The target was the Mrr-like N-terminal domain-containing protein of a restriction system from Bacteroidota. Its binding site was a surface of helices and loops, mixing aromatic and aliphatic side chains with charged ones. Structures and changes in binding were all computed, with nothing measured.

Target sequence: MPEKAPAVIKGGFRKRSLPMSVDYRPMYKIGLVTLILDMVSSGGKSSLNKLHFFVWSLKSAKNREYIKQIIDSNRTEDIVSWGVEPALNKALLLGVAEGLFQLQNGKYALTQRGKQFAGTIQQDKTLFAPEKQFLAAIGKRTVTEKFMSDLTQKISS

Starting design, a 79-residue minibinder: MTPEERREYVRKQMKELLEEVKSNPSSEEAYEYARYYFKNNPDADADLFDYLIEQGKSFEQAVLDIVYPYEIYLEIKEQ

Computed backbone of the complex, before any changes:
Amino acid sequence: MPEKAPAVIKGGFRKRSLPMSVDYRPMYKIGLVTLILDMVSSGGKSSLNKLHFFVWSLKSAKNREYIKQIIDSNRTEDIVSWGVEPALNKALLLGVAEGLFQLQNGKYALTQRGKQFAGTIQQDKTLFAPEKQFLAAIGKRTVTEKFMSDLTQKISS
Amino acid sequence: MTPEERREYVRKQMKELLEEVKSNPSSEEAYEYARYYFKNNPDADADLFDYLIEQGKSFEQAVLDIVYPYEIYLEIKEQ
């Protein structure tokens, strides 16, 4: 294509319909939560605080490396605040409403439909690849609810 | 179309988009082209795409991470 790509015709980019609907926005975060519940949550259940912790850790390679250092050292000196993230809380509400998550006694868990969703995500080797690699390395027994409670207490002090 | 065929169709469309972006002369023009695709959904997709690229995702990874969870959800919802 030596001359002009079709994509830049007529005042810049070629106009065409977006191939995807507006609903993709929440499904990204729902996918991440699904992976956390599937891969790093003992008994398949996780507190909201733990979900915020892992979603934050998955935001970048830098965050993942920082969290690995904290876990490896078993120290909490340089804890980043998880602050309220409205987009995550909204995604959790939508995930419950769509039957992917259930909330029981203050903890989130995958439903049967949520487990199907997790399984299909796991089958695709490209989808969330670095996130899956990180979560697999952490495993279900490293970041317990007690670990999260200890970290949370340190931040609030 | 089966759910698997639909996933492959979406993946093919995203690869074609990636090739159009790669054929453009500069990285800034390539990212503006990709962001144009997502700007028709003004709050989430363009910003999310920019965010994922900034966090080190390849163009293909960012697009698939945005698109595929919804496509998979639709498959599951229809069961």

At the start, the binder's fourth helix lay across target Tyr24, Met27, Phe117 and Phe128, while its third met target Tyr28, Lys59 and Ser60. A script made each candidate by mutating the baseline, the best binder so far.

The first candidate changed asparagine 41 to lysine and tyrosine 51 to glutamate. Asn41 had grazed target Leu18, and Tyr51 had hydrogen-bonded to the backbone of target Lys59. It was predicted to bind better and became the baseline. The pose shifted: Lys41 bonded to the backbone of target Pro19, and binder Gln55 took over the bond to Lys59. Glu51 hardly touched that lysine, though its opposite charge may have helped.

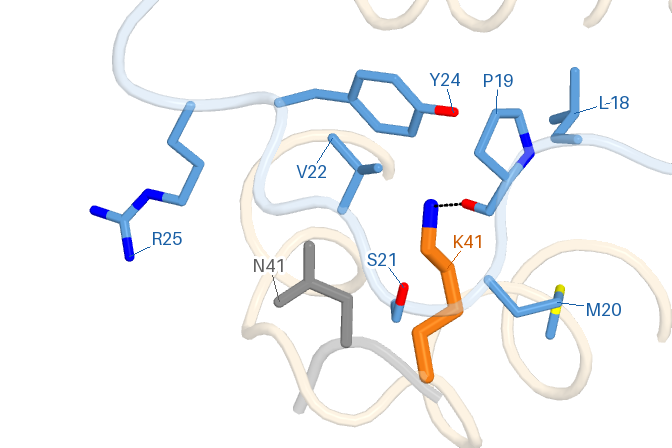
Asparagine 41 to lysine near target Leu18, Pro19 and Tyr24, with the old side chain gray, the new one orange and target residues blue. Each close-up shows one of several predicted models, with close polar atoms joined by dashes; the text counts only contacts that most of the models share.

Next came glutamate 32 to arginine and glutamate 71 to alanine. Glu32 had no stable contact, and Glu71 only brushed target Pro19. Predicted binding was about the same. Arg32 skimmed target Glu3, Ala71 made no lasting contact, and binder Arg11 lost its salt bridge to target Asp124. That bridge was apparently dispensable.

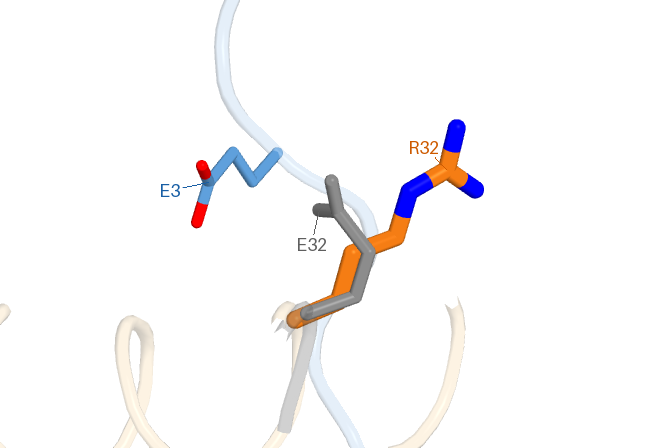
Glutamate 32 to arginine beside target Glu3.

Lysine 41 to asparagine was then paired with isoleucine 76 to threonine. Lys41 had bonded to target Pro19, while Ile76, in the fourth helix, packed against target Arg113, Gln116 and Phe117. The candidate was predicted to bind worse. In a shifted pose, Asn41 reached target Arg16 and Ser17, and Thr76 kept only Phe117. The smaller, polar threonine probably covered that patch less well, although the reversal at 41 could also have contributed.

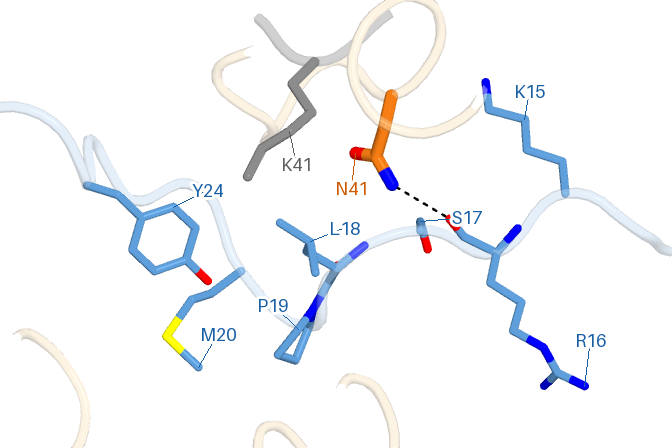
Lysine 41 to asparagine near target Arg16, Ser17 and Pro19.

Another candidate carried proline 42 to serine and tyrosine 73 to tryptophan. Pro42, in a loop, had glanced off target Met20 and Ser21. Tyr73 had rested on target Met27, Glu98 and Leu100, hydrogen-bonding to the glutamate. This pair was predicted to bind better, and both mutations were kept. Trp73 retained the packing without the bond, Ser42 grazed target Asp23, and a shift in pose let binder Glu51 form a salt bridge with target Arg25. Either the broader ring or a more flexible loop might explain the gain.

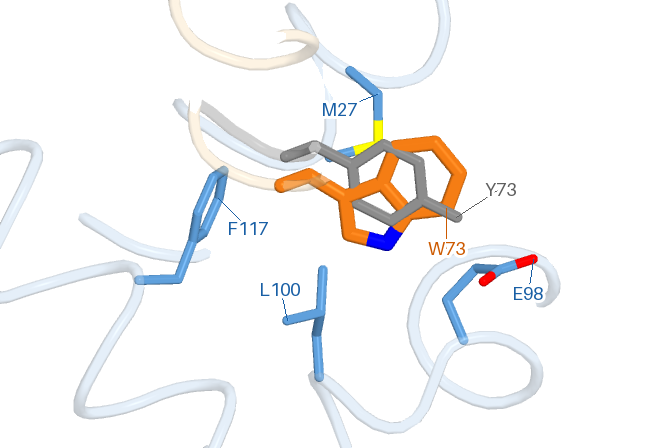
Tyrosine 73 to tryptophan among target Met27, Glu98 and Leu100.

Tyrosine 36 to glutamate and leucine 64 to phenylalanine replaced side chains touching target Pro6 and Thr126, respectively. The prediction showed essentially no change in binding. The pose moved and Glu36 lost contact, while Phe64 stayed on Thr126, suggesting that this edge accepted a larger hydrophobic group without rewarding it.

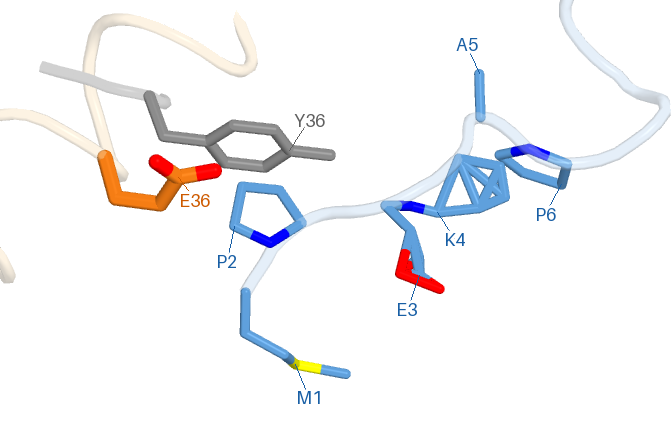
Tyrosine 36 to glutamate near target Met1 through Pro6.

Isoleucine 66 to valine and valine 67 to serine trimmed two fourth-helix residues lying against target Tyr24. The candidate was predicted to bind about as well as the baseline. Both replacements still touched the ring, and binder Lys41 and Glu71 joined them, perhaps compensating for the lost bulk.

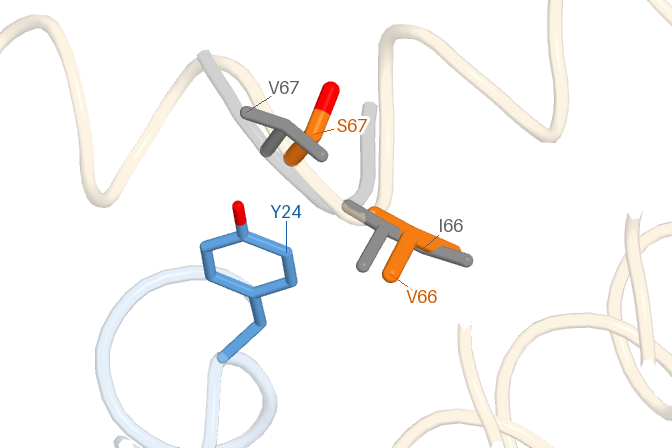
Isoleucine 66 to valine and valine 67 to serine beside target Tyr24.

In the third helix, the script tried leucine 48 to tyrosine and glutamine 55 to tryptophan. Leu48 had packed on target Arg25 and Tyr28, and Gln55 had bonded to the backbone of target Lys59. The result was predicted to bind far worse. Tyr48 extended to target Lys29, and Trp55 lay against Lys59 and Ser60 without the hydrogen bond. Binder Pro69 also parted from Tyr28. The large rings may have crowded this face, but their effects were not separated.

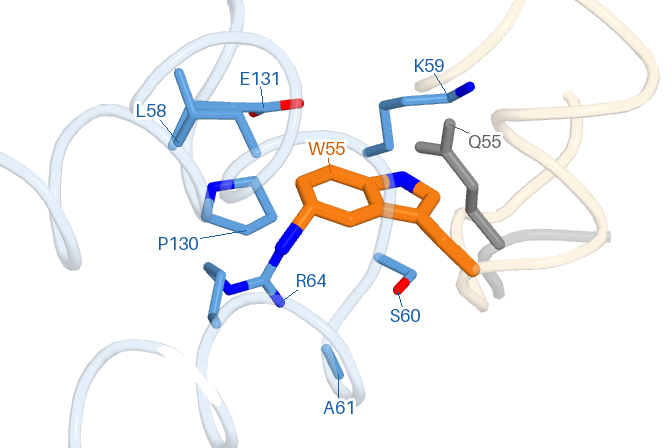
Glutamine 55 to tryptophan near target Lys59, Ser60 and Glu131.

Isoleucine 72 to leucine came with tryptophan 73 to isoleucine. Ile72 had sat on target Phe117 and Thr120, and Trp73 on target Met27, Glu98 and Leu100. Together they were predicted to bind worse. Leu72 kept the same partners, whereas Ile73 exchanged Glu98 for Phe117, and binder Pro69 left target Tyr28. The site plausibly preferred a ring with a polar group at 73.

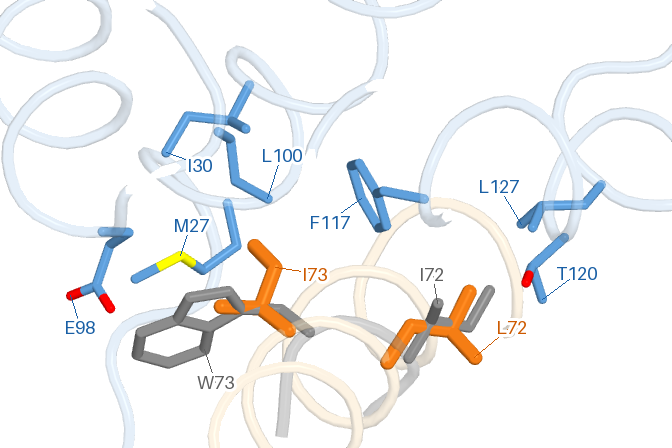
Tryptophan 73 to isoleucine and isoleucine 72 to leucine near target Met27, Glu98 and Phe117.

The following candidate combined arginine 11 to glutamate with tyrosine 37 to phenylalanine. Arg11 had no persistent partner by then, and Tyr37 just reached target Arg16. Binding was predicted to stay much the same. Glu11 remained unengaged, and Phe37 settled against target Phe13, a contact that seemed to add little.

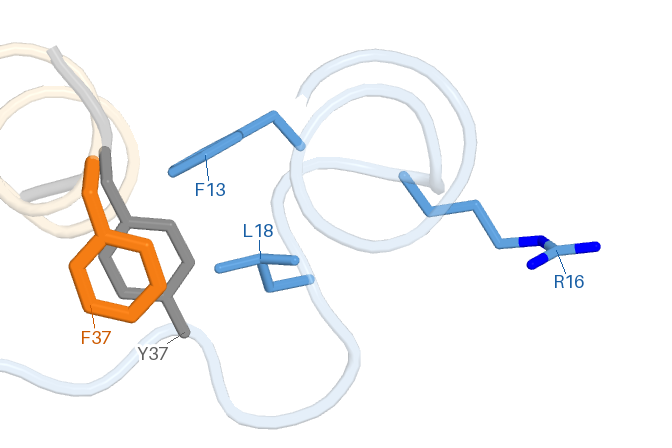
Tyrosine 37 to phenylalanine near target Phe13, Arg16 and Leu18.

Tyrosine 36 to glutamate returned, now with asparagine 40 to tyrosine. Tyr36 had touched target Pro6, while Asn40 had no stable contact. No real difference in binding was predicted. Glu36 brushed target Ile9 and Tyr40 found no partner, suggesting that the Pro6 contact mattered little.

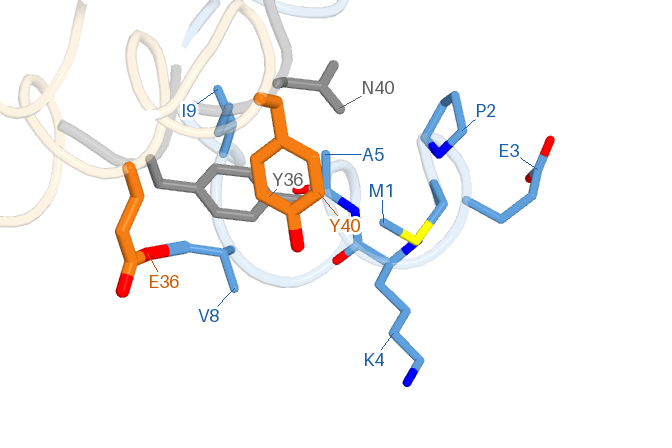
Tyrosine 36 to glutamate and asparagine 40 to tyrosine near target Met1, Val8 and Ile9.

Also in the second helix, tyrosine 33 to glutamine replaced a ring resting on target Ile9, and asparagine 40 to isoleucine altered an unengaged position. This candidate was predicted to bind comparably to the baseline. Neither new residue held a contact, so the Ile9 packing also appeared expendable.

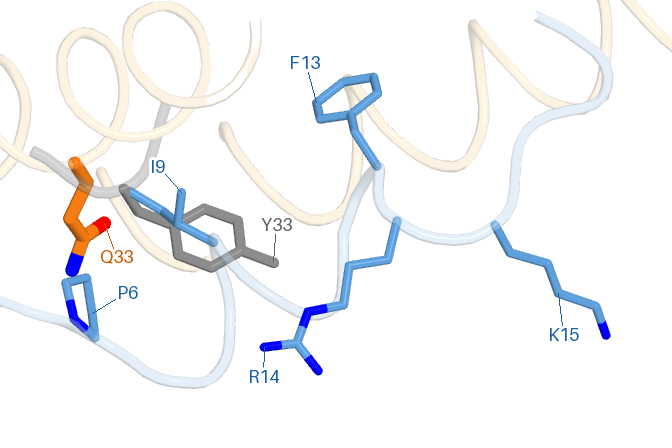
Tyrosine 33 to glutamine near target Pro6, Ile9 and Phe13.

Tyrosine 37 to asparagine was tested with lysine 41 to tyrosine. Tyr37 had skimmed target Arg16, and the Lys41 backbone had bonded to target Ser21. Predicted binding was again level. Asn37 bonded to the Arg16 backbone and Tyr41 packed against target Leu18 and Ser21, so new contacts along this loop did not necessarily bring a gain.

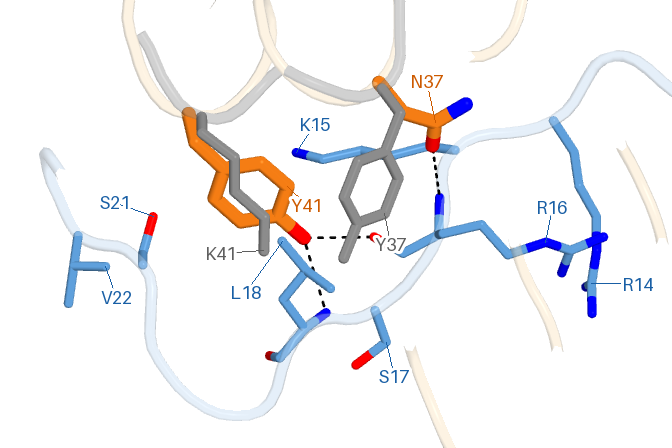
Lysine 41 to tyrosine and tyrosine 37 to asparagine near target Arg16, Leu18 and Ser21.

The script then made tyrosine 33 to leucine and tryptophan 73 to histidine. The old rings had touched target Ile9 and the target's Met27, Glu98 and Leu100 patch, respectively. The pair was predicted to bind about equally well. Leu33 moved to target Phe13, while His73 kept the whole patch and hydrogen-bonded to Glu98. A smaller ring apparently sufficed when it offered a suitable polar group.

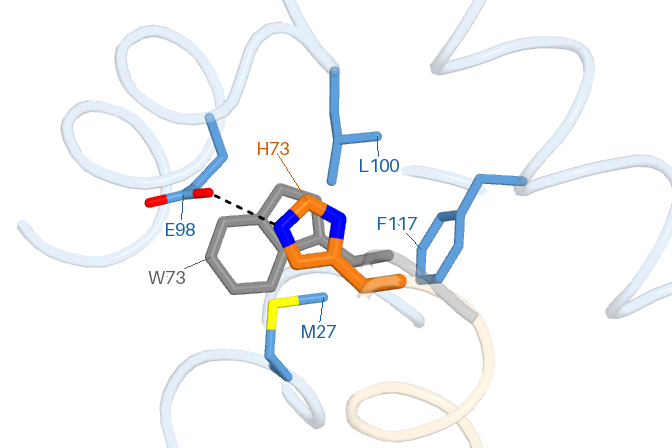
Tryptophan 73 to histidine among target Met27, Glu98 and Leu100.

Arginine 11 to histidine accompanied lysine 41 to valine. Arg11 had been free of lasting contacts, and Lys41 had bonded through its backbone to target Ser21. The modelled binding hardly moved. His11 stayed free, and Val41 packed against target Val22 and Tyr24. A positive charge at 41 therefore seemed unnecessary.

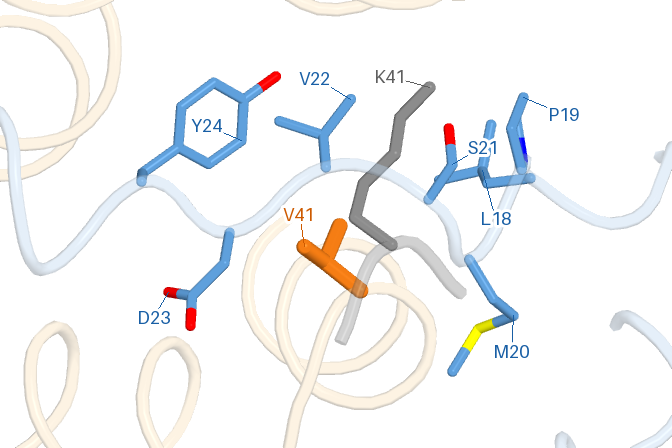
Lysine 41 to valine near target Ser21, Val22 and Tyr24.

Back in the fourth helix came leucine 64 to asparagine and proline 69 to alanine. Leu64 had touched target Thr126, and Pro69 had nestled among target Met27, Tyr28 and Phe128. This candidate was predicted to bind far worse. No reliable pose emerged, so its contacts could not be read. Losing the proline's fit in that hydrophobic cluster was a plausible cause, though the polar residue at 64 may have shared responsibility.

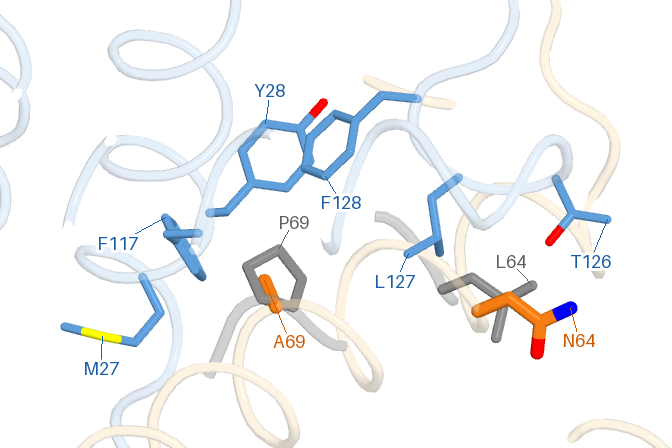
Proline 69 to alanine and leucine 64 to asparagine near target Met27, Tyr28, Thr126 and Phe128.

Glutamine 55 to asparagine was combined with glutamate 75 to lysine. Gln55 had packed against target Lys59 and bonded to its backbone, while Glu75 had no stable partner. The candidate was predicted to bind far better and became the baseline. Asn55 kept the bond and packed on target Ser60, and Lys75 remained unengaged. Binder Tyr37 gained packing and a hydrogen bond with target Tyr24, while binder Glu51 lost its bridge to target Arg25. The shorter amide may have seated the binder more snugly, but a contribution from the charge reversal could not be excluded.

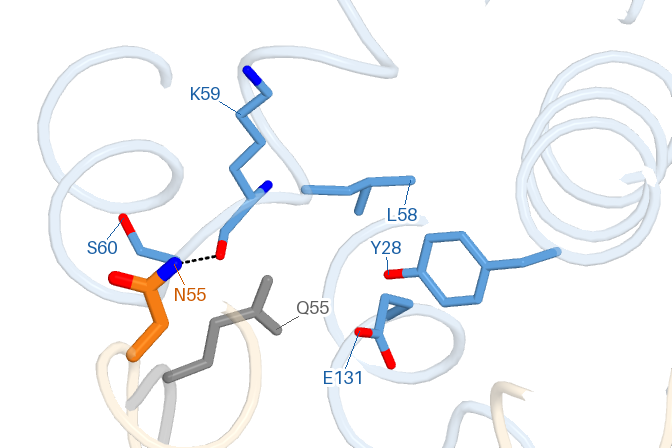
Glutamine 55 to asparagine near target Tyr28, Lys59 and Ser60.

On that baseline, the script made arginine 6 to glutamate and leucine 64 to isoleucine. Arg6, in the first helix, had lain against target Met20, and Leu64 had grazed target Thr126 and Leu127. The prediction was for worse binding. Glu6 only brushed target Val22, while Ile64 packed on Leu127. The lost methionine contact might have mattered, as might placing an acid near target Asp23.

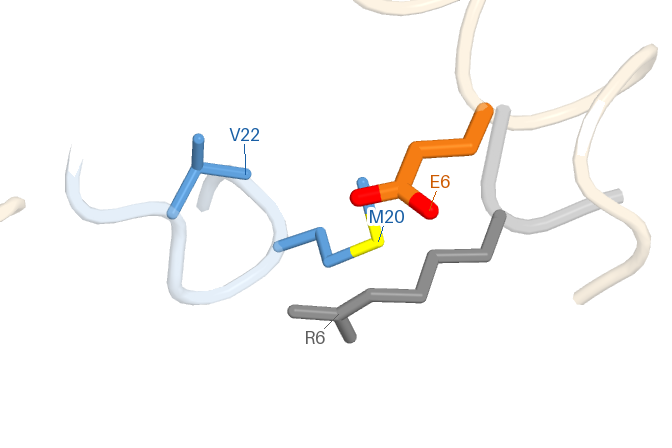
Arginine 6 to glutamate near target Met20 and Val22, with the old binder laid onto the new pose.

Glutamine 13 to asparagine and glutamate 51 to valine changed residues that only lightly touched target Leu18 and Lys59, respectively. The pair was predicted to bind far worse. Asn13 packed on Leu18 and Val51 made no steady contact. Elsewhere, binder Asp45 lost its hydrogen bonds to the backbone of target Tyr24 and Arg25. Valine, which favors helices less than glutamate does, may have disturbed the third helix, although the direct contacts did not explain so large a drop.

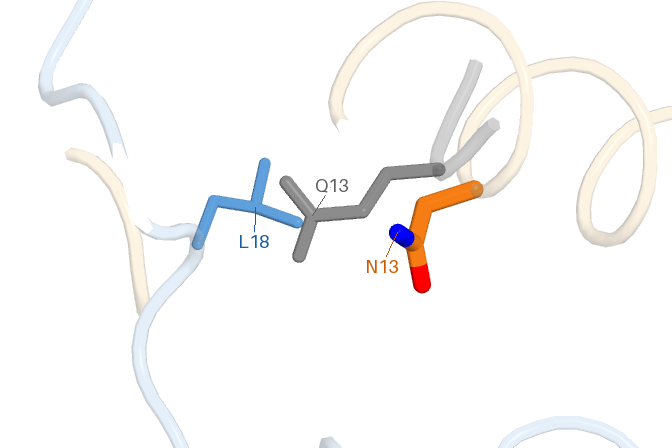
Glutamine 13 to asparagine beside target Leu18, with the old binder laid onto the new pose.

Arginine 6 to asparagine was paired with lysine 41 to asparagine. Arg6 had rested on target Met20, and Lys41 on target Val22 and Tyr24. This candidate was predicted to bind worse. Both asparagines kept those partners, with Asn6 adding target Pro19 and Asn41 a backbone bond to target Ser21. The contacts thus left the decline unexplained.

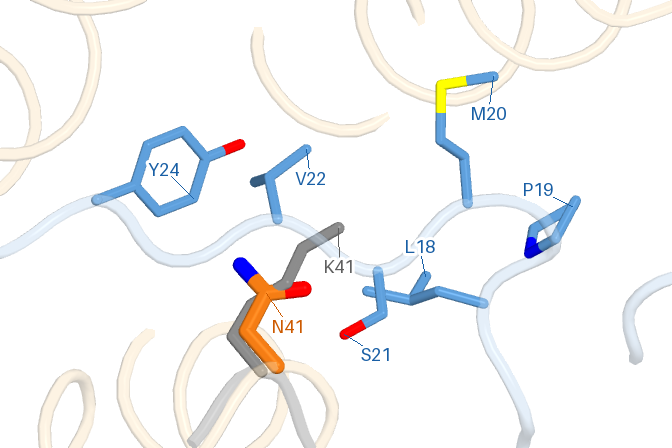
Lysine 41 to asparagine near target Ser21, Val22 and Tyr24.

The best design overall carried Lys41, Ser42, Glu51, Asn55, Trp73 and Lys75. It was predicted to bind far better than the start, with a confidently modelled interface.

Final design: MTPEERREYVRKQMKELLEEVKSNPSSEEAYEYARYYFKNKSDADADLFDELIENGKSFEQAVLDIVYPYEIWLKIKEQ

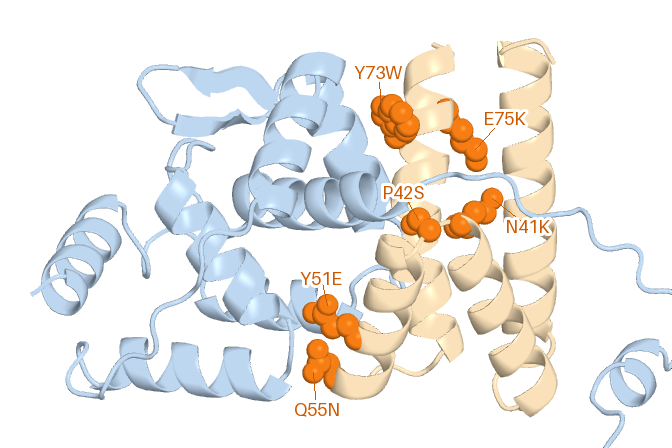
The whole final complex, with the target pale blue, the binder pale orange and the side chains that differ from the start as orange spheres.

The predictions favored a hydrophobic fourth helix at the heart of the interface: binder Pro69 against target Met27, Tyr28 and Phe128, Ile72 and Ile76 on target Phe117, and a ring at 73 able to hydrogen-bond to target Glu98, as Trp73 did in the final model. Target Tyr24 was enclosed by binder residues including Tyr37, Lys41, Ile66, Val67 and Tyr70, with some tolerance for substitution. Along the third helix, they favored binder Leu48 on target Tyr28, a short amide at 55 bonding to the backbone of target Lys59, and glutamate at 51. Binder Asp45 and Asp65 also hydrogen-bonded to the target's backbone, despite nearby acids.

Because mutations came in pairs, the warnings were tentative. The predictions disfavored candidates with large rings at binder positions 48 and 55, valine at 51, alanine at 69 alongside asparagine at 64, isoleucine at 73, threonine at 76, asparagine at 41, or a replacement for Arg6. Changes at binder positions 11, 32, 33, 36 and 40 made little predicted difference.